# Fitting a nanobody to a helical site on an apoptosis-related protein

A helical surface that mixes charged, polar and hydrophobic side chains poses a chemical problem. A binder must cover the nonpolar groups without stranding their polar neighbors away from water. The site studied here, on an apoptosis-related protein from Plasmodiidae, was such a surface, with isoleucines and methionines set among glutamines, arginines and acidic residues.

The target sequence, which may represent a single domain: MNAERAEANSRLLELSKRNLENKTQKELEQKQKQEEQQEQRRIIMKSLLTPDAHARLSRIAIVKEEKARRIEDIIIRNSQMGLLHRKIDDEQLIKIIEQVSEKIYKKEPVIEIRRRKQFDDDDDFNEEDYT

The starting nanobody (VHH): EVQLVESGGGLVQPGGSLRLSCAASGFTFILYSMSWVRQAPGKGLEWIGRITPFLYTKYNPSLESLVTISRDNSKNTLYLQMNSLRAEDTATYYCARTIRIGEWTDYVRMDYWGQGTTVTVSS

Here is the predicted structure of the unmutated complex.
Amino acid sequence: MNAERAEANSRLLELSKRNLENKTQKELEQKQKQEEQQEQRRIIMKSLLTPDAHARLSRIAIVKEEKARRIEDIIIRNSQMGLLHRKIDDEQLIKIIEQVSEKIYKKEPVIEIRRRKQFDDDDDFNEEDYT
Amino acid sequence: EVQLVESGGGLVQPGGSLRLSCAASGFTFILYSMSWVRQAPGKGLEWIGRITPFLYTKYNPSLESLVTISRDNSKNTLYLQMNSLRAEDTATYYCARTIRIGEWTDYVRMDYWGQGTTVTVSS
């Protein structure tokens, strides 16, 4: 009786310890992932903005995170389209900030995702259908 | 010239794991979202997921528990980790460069695709 109870208690303790170790490891991985995401965001914006512009955007990100993310998206899109030959200076960033403020007030369109294959012009995939 | 080259496909037993790679060149990799798509024999294209320049991921809900997308920006390489593979995961796997084409919307397009790498899950 006591030996069976002691064995059962030992198994329960082992399972509880294993579950706690798994939870702690997952939490650490999530924190590391978030830190890596923040660092990658900083690296990318630093490569696209002058120091003065980067500092301004960083200040905005502290107070108005949604607005800052929208500004960042526009900066990346402009770089992808080949519209950026030099880093964005503070004056140019201020113009982008003004554009974002106007669009937010005017209600933005519904998000659409459209897929196009390199070998086929068929756009029949929609990422939104998978949420 | 934009190039995407998948690798790491092959034969794997059911229940096994596999990591696919996609080597990117000809563009500034860190500025682009990247996607994985697969096509089983005789089937249509199935979207697996996407990873942004900022390392945020979004997955097909039916595959979310089975796959992990990551990237190594220093190596210009996209990865797809797949676990607990089953016969229905047999497919050709493609990586694709993903761009936002809407100025004020989240409208995206997969504008360049790799040649694909074939994964066969079989006893």

All structures, and all gains, losses and neutral effects described here, are computational estimates rather than measurements. Residues are numbered sequentially along each chain, not by an antibody scheme. Each mutant was compared with the reference, the best design up to that point, which was initially the starting nanobody.

## 1. Ile101Val

Ile101, in the binder's CDR3 loop, only grazed target Arg77. Shortening it to valine was predicted to be neutral, and the reference was unchanged.

Val101 had no consistent partner, the binder shifted, and its Tyr107 lost contact with target Glu112. The deleted methylene group had probably contributed little in this pose.

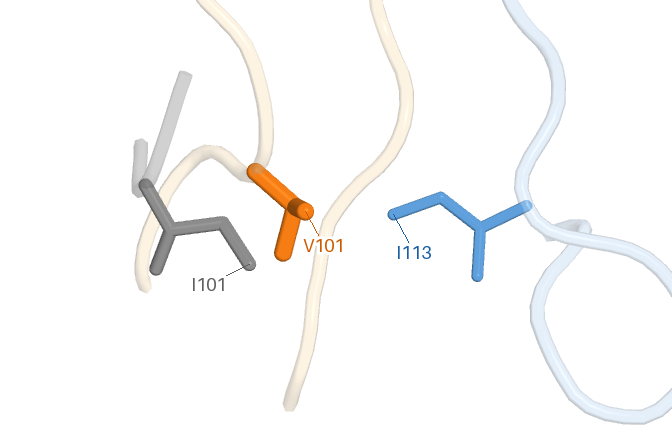
Ile101Val with target Ile113, showing the old side chain in gray, the new one in orange and the target residue in blue. The close-ups each come from a single predicted structure, whose polar contacts are dashed; only those that persist from model to model count as bonds in the text.

## 2. Glu103Arg

This replacement reversed the charge of CDR3 residue Glu103, which lay against target Arg77. Predicted affinity decreased sharply, so the glutamate stayed.

The mutant could not be placed reliably on the target, leaving no new contacts to interpret. Repulsion between the introduced arginine and target Arg77 was a plausible cause.

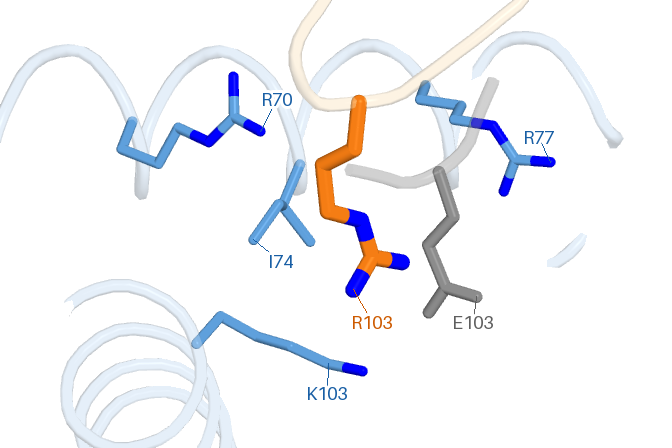
Glu103Arg laid onto the earlier design's pose, with target Arg70, Ile74, Arg77 and Lys103.

## 3. Leu55Gln

In CDR2, Leu55 rested against target Glu36 and Gln40 and made a backbone hydrogen bond to Gln37. Glutamine, similar in size but polar, was predicted to be strongly deleterious and was not retained.

No dependable binding geometry emerged. Glutamate and glutamine carry methylene groups beneath their polar tips, and leucine may have covered these at a lower desolvation cost than an amide could.

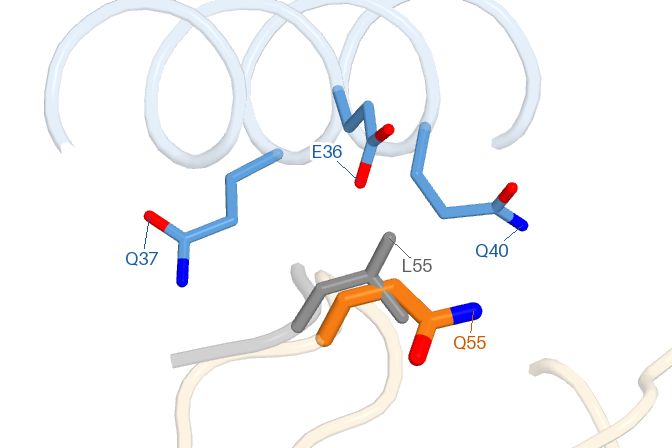
Leu55Gln with target Glu36, Gln37 and Gln40.

## 4. Pro53Ala

Pro53 of CDR2 made only light contact with target Gln40 and Ile44. The alanine mutant scored above the reference and took its place.

Ala53 kept those glancing contacts and added one with target Ile76. Elsewhere, binder Leu31 now met target Ile44, binder Trp47 met target Ile113, and binder Ile99 met target Gln80. Removing the proline ring may have let the surrounding residues settle closer, which would make the benefit mostly indirect.

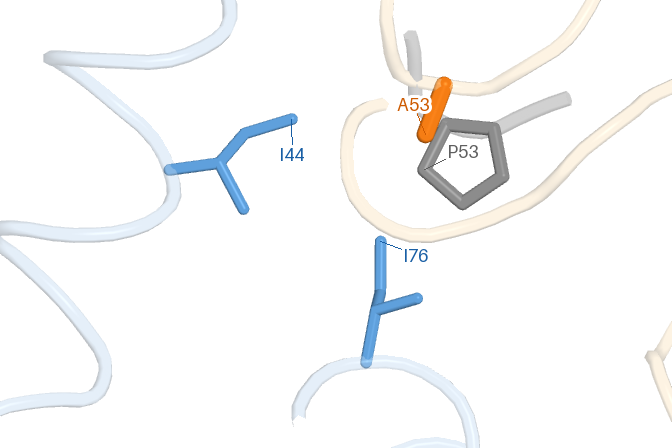
Pro53Ala with target Ile44 and Ile76.

## 5. Glu103Ile

In the Ala53 reference, binder Glu103 only brushed target Ile74 and Arg77. Isoleucine at this position was expected to enhance affinity and was carried forward.

Ile103 packed against target Arg77, while binder Ile101 and Thr105 gained contacts with target Met81 and Lys107, respectively. Arginine offers an aliphatic stem as well as a charge. Taken with Glu103Arg, the result suggested that this position tolerated positive charge poorly but gained more from nonpolar packing than from negative charge.

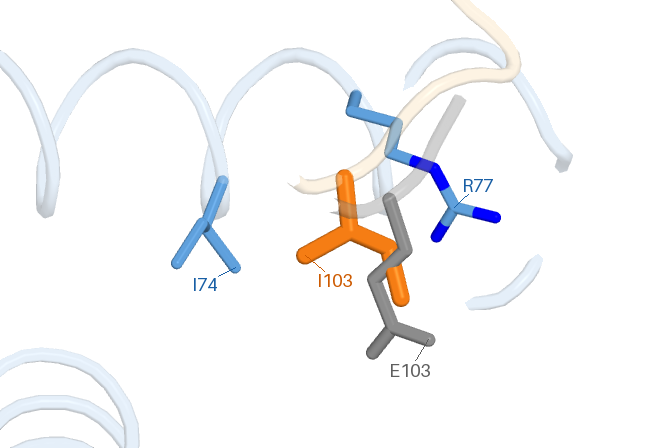
Glu103Ile with target Ile74 and Arg77.

## 6. Asp106Leu

Asp106, in CDR3, had just a marginal contact with target Tyr105. With leucine there, predicted affinity was much lower, and the aspartate was kept.

Leu106 found no stable partner. Backbone hydrogen bonds from binder Arg100 to target Gln80 and from binder Ile101 to target Arg77 disappeared, as did the contact of framework Leu45 with target Arg115. The aspartate may have supported the loop's conformation, a role that its direct contacts would not reveal.

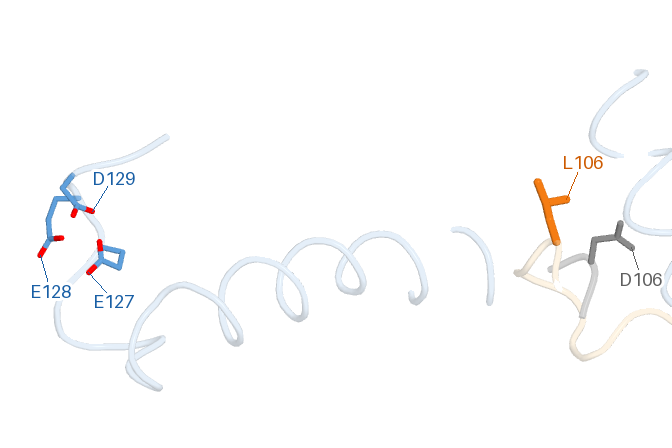
Asp106Leu with target Glu127, Glu128 and Asp129.

## 7. Phe54Leu

Phe54 of CDR2 sat among target Arg41, Ile44, Met45, Glu72 and Ile76. The leucine mutant scored far below the reference and was set aside.

Leu54 reached only Arg41 and Ile76. Binder Tyr56 picked up target Arg69, but binder Leu31 and Ile101 lost target Ile44 and Met81, respectively. Although hydrophobic, leucine was apparently too small to span the patch that the ring had covered.

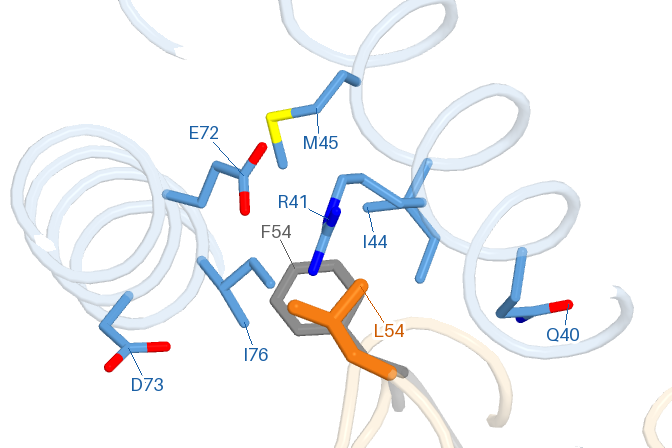
Phe54Leu with target Gln40, Arg41, Ile44, Met45, Glu72, Asp73 and Ile76.

## 8. Ile30Gln

Ile30, in CDR1, lightly touched target Gln40 and Ile44. Its replacement by glutamine was predicted to be deleterious, and the reference stood.

Gln30 skimmed the same residues and target Ser47. However, the binder moved, separating its Leu45 from target Ile113 and Arg115 and ending the packing of its Arg100 against target Arg77. The local contacts did not explain these distant losses.

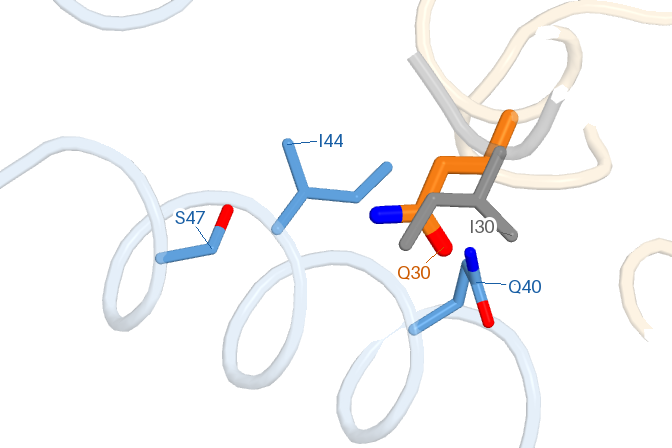
Ile30Gln with target Gln40, Ile44 and Ser47.

## 9. Ala53Asp

Binder Ala53 lay just within reach of target Gln40, Ile44 and Ile76. Aspartate was expected to reduce affinity greatly, so alanine remained.

The mutant yielded no trustworthy pose. A carboxylate beside the target's isoleucines would probably shed water without gaining a compensating partner. Together with Pro53Ala, this pointed to a preference for a small, uncharged residue.

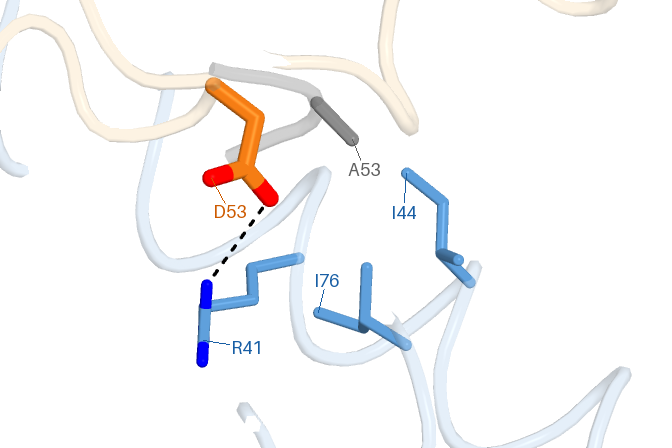
Ala53Asp with target Arg41, Ile44 and Ile76.

## 10. Arg100Pro

Arg100 of CDR3 packed against target Asp73 and Arg77, formed a salt bridge with Asp73, and made a backbone hydrogen bond to Gln80. Predicted affinity increased with proline, and this mutant became the reference.

In a shifted pose, Pro100 lay against target Arg77, Gln80 and Met81. Binder Ile103 gained a backbone hydrogen bond to target Arg77 and packing with Asn78 and Met81. The salt bridge was gone, along with framework contacts to target Ile113 and Arg115. Proline restricts backbone rotation, and it may have favored a loop shape whose closer fit outweighed those losses.

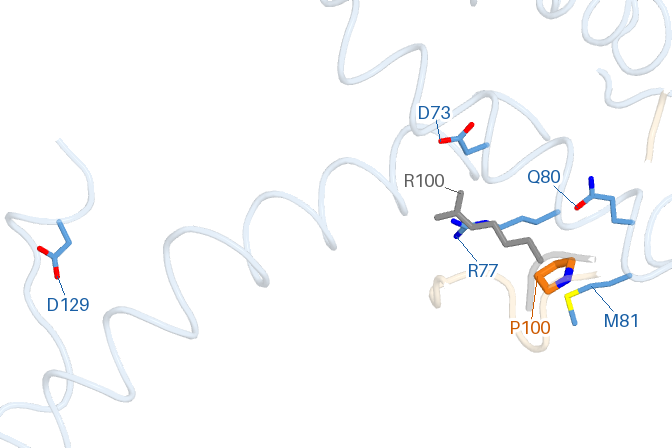
Arg100Pro with target Asp73, Arg77, Gln80, Met81 and Asp129.

## 11. Pro100Trp

Tryptophan replaced the compact ring of binder Pro100, which contacted target Arg77, Gln80 and Met81. Predicted affinity was lower, so proline was retained.

Trp100 kept only Arg77, and the pose changed. Binder Thr105 gained a backbone hydrogen bond to target Arg77 and binder Arg109 reached target Asp123, but binder Ile103 no longer packed against Arg77. Added bulk and a freer backbone probably disturbed the seating of CDR3.

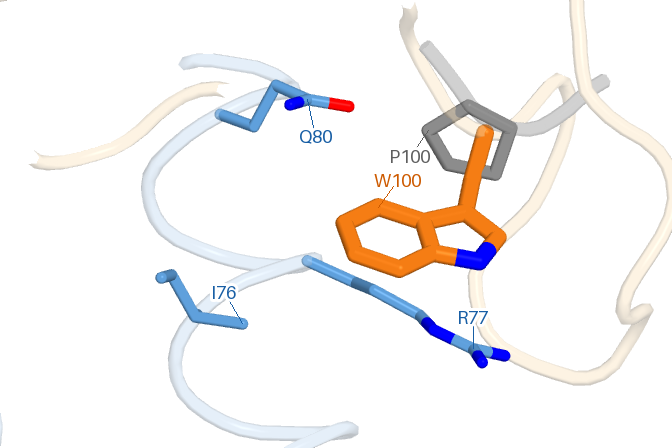
Pro100Trp with target Ile76, Arg77 and Gln80, the old binder laid onto the new pose.

## 12. Phe54Leu

This replacement was repeated in the Pro100 background, where binder Phe54 still contacted target Arg41, Ile44, Met45, Glu72 and Ile76. It was predicted to be deleterious, though less severely than before, and was not kept.

Leu54 again held only Arg41 and Ile76. The binder shifted, and its Thr105 gained a backbone hydrogen bond to target Arg77. The reseated CDR3 may have cushioned the loss of the ring, illustrating how the cost of a replacement can depend on its background.

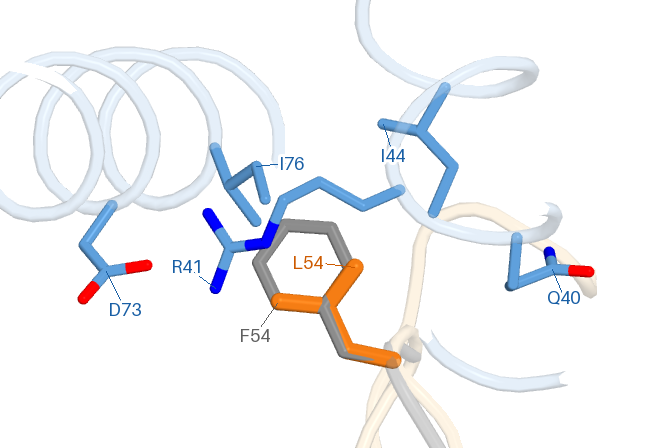
Phe54Leu with target Gln40, Arg41, Ile44, Asp73 and Ile76, the old binder laid onto the new pose.

## 13. Thr57Lys

Thr57 of CDR2 made a faint contact with target Lys33. The lysine mutant scored about level with the reference, which therefore stayed in place.

The pose moved, and Lys57 made no persistent contact. Its flexible side chain could presumably point into solvent and avoid the like charge on the target.

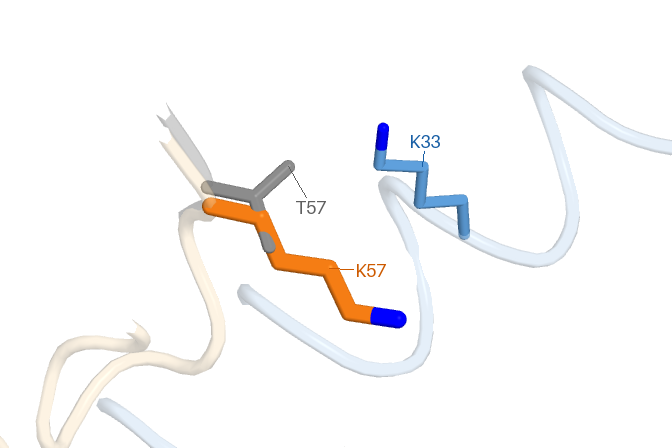
Thr57Lys with target Lys33.

## 14. Phe54Gln

Here a polar amide replaced the binder ring that lay among target Arg41, Ile44, Met45, Glu72 and Ile76. Predicted affinity decreased steeply, and phenylalanine stayed.

Gln54 touched only Arg41 and Ile76. In the altered pose, binder Trp47 reached target Ile111 and Ile113, and binder Thr105 made a backbone hydrogen bond to target Arg77. However, binder Ile103 and Trp104 lost target Ile74 and Val100, respectively. Glutamine kept the same local partners as leucine yet fared worse in this background, suggesting that burying a polar group added to the cost of lost coverage.

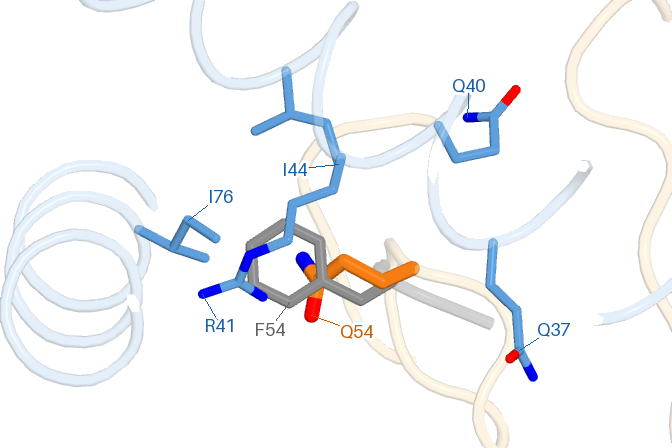
Phe54Gln with target Gln37, Gln40, Arg41, Ile44 and Ile76, the old binder laid onto the new pose.

## 15. Pro100Ile

Binder Pro100, seated against target Arg77, Gln80 and Met81, was exchanged for a branched aliphatic residue. The replacement was expected to reduce affinity markedly and was dropped.

Ile100 merely grazed Gln80. As the binder shifted, its Ile103 lost the backbone hydrogen bond to target Arg77 and the packing with Asn78 and Met81, the very interactions that had arrived with proline. This supported the inference that proline acted through backbone geometry more than hydrophobicity.

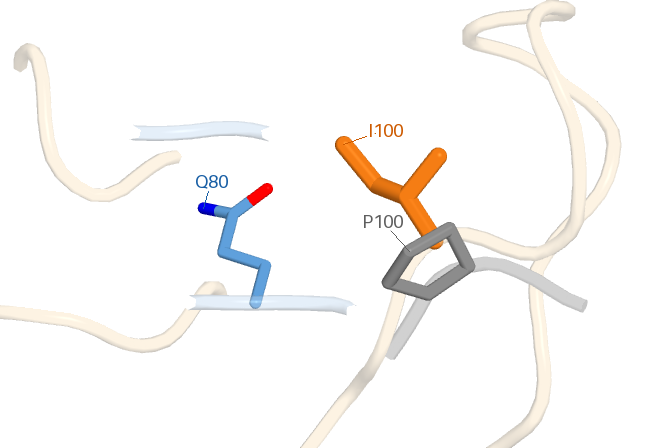
Pro100Ile with target Gln80, the old binder laid onto the new pose.

## 16. Phe54Met

Flexible, nonpolar methionine took the place of binder Phe54 against target Arg41, Ile44, Met45, Glu72 and Ile76. The mutant scored below the reference and was not adopted.

In a shifted pose, Met54 preserved contact with Arg41, Ile44 and Ile76 but missed Met45 and Glu72. Its chain seemed able to reproduce only part of the packing of a broad, flat ring.

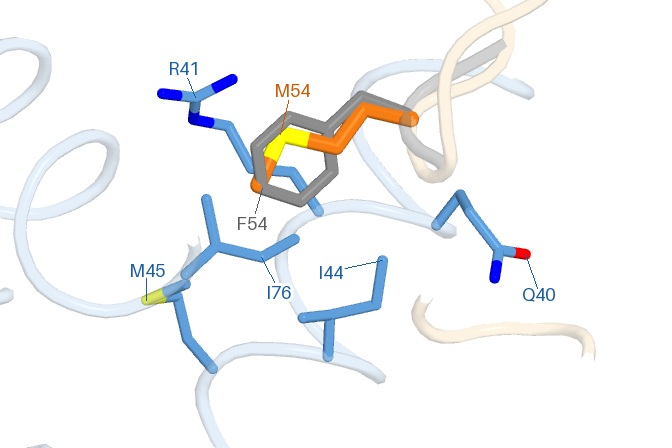
Phe54Met with target Gln40, Arg41, Ile44, Met45 and Ile76, the old binder laid onto the new pose.

## What this target wants from a binder

The best design overall was Pro53Ala/Arg100Pro/Glu103Ile. Its predicted affinity was far higher than that of the starting nanobody, and its interface was modelled with confidence.

Its sequence: EVQLVESGGGLVQPGGSLRLSCAASGFTFILYSMSWVRQAPGKGLEWIGRITAFLYTKYNPSLESLVTISRDNSKNTLYLQMNSLRAEDTATYYCARTIPIGIWTDYVRMDYWGQGTTVTVSS

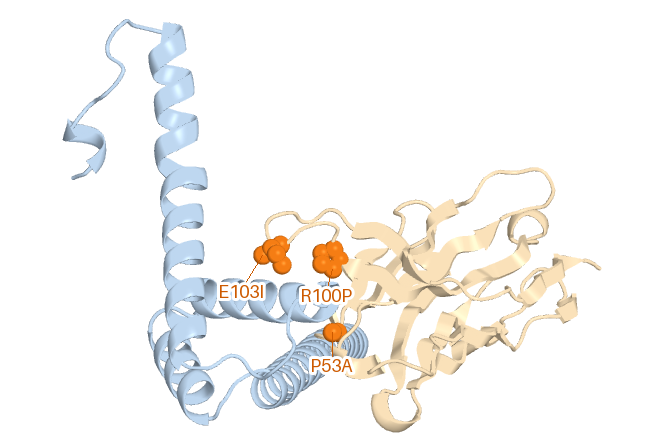
The whole final complex, with the target in pale blue, the binder in pale orange and the side chains that differ from the start as orange spheres.

In CDR2, the predictions favored phenylalanine at position 54, covering target Ile44, Met45 and Ile76 and the adjoining Arg41 and Glu72. Leucine, methionine and glutamine all covered less. Beside it, they favored a small alanine at 53 and a nonpolar leucine at 55, the latter against target Glu36 and Gln40.

In CDR3, they favored a loop fitted around target Arg77. Proline suited position 100, and isoleucine at 103 packed against target Ile74, Arg77, Asn78, Met81 and Leu83. Aspartate was preferred to leucine at 106 and formed a salt bridge with Arg77 in the final model.

Other binder residues contributed contacts but were never varied, so their preferences remained untested. Trp104 lay against target Ile74, Gln99, Val100 and Lys103, while Leu31 met target Ile44 and Leu48 and made a backbone hydrogen bond to Gln80. Binder Tyr32 and Tyr56 rested on target Gln80 and Gln37, respectively.

The predictions disfavored glutamine at binder positions 30, 54 and 55, negative charge at 53, positive charge at 103, and larger hydrophobic residues in place of Pro100. Despite the many charges at this site, they mainly favored well-fitted nonpolar side chains on loops shaped to bring them against the helices.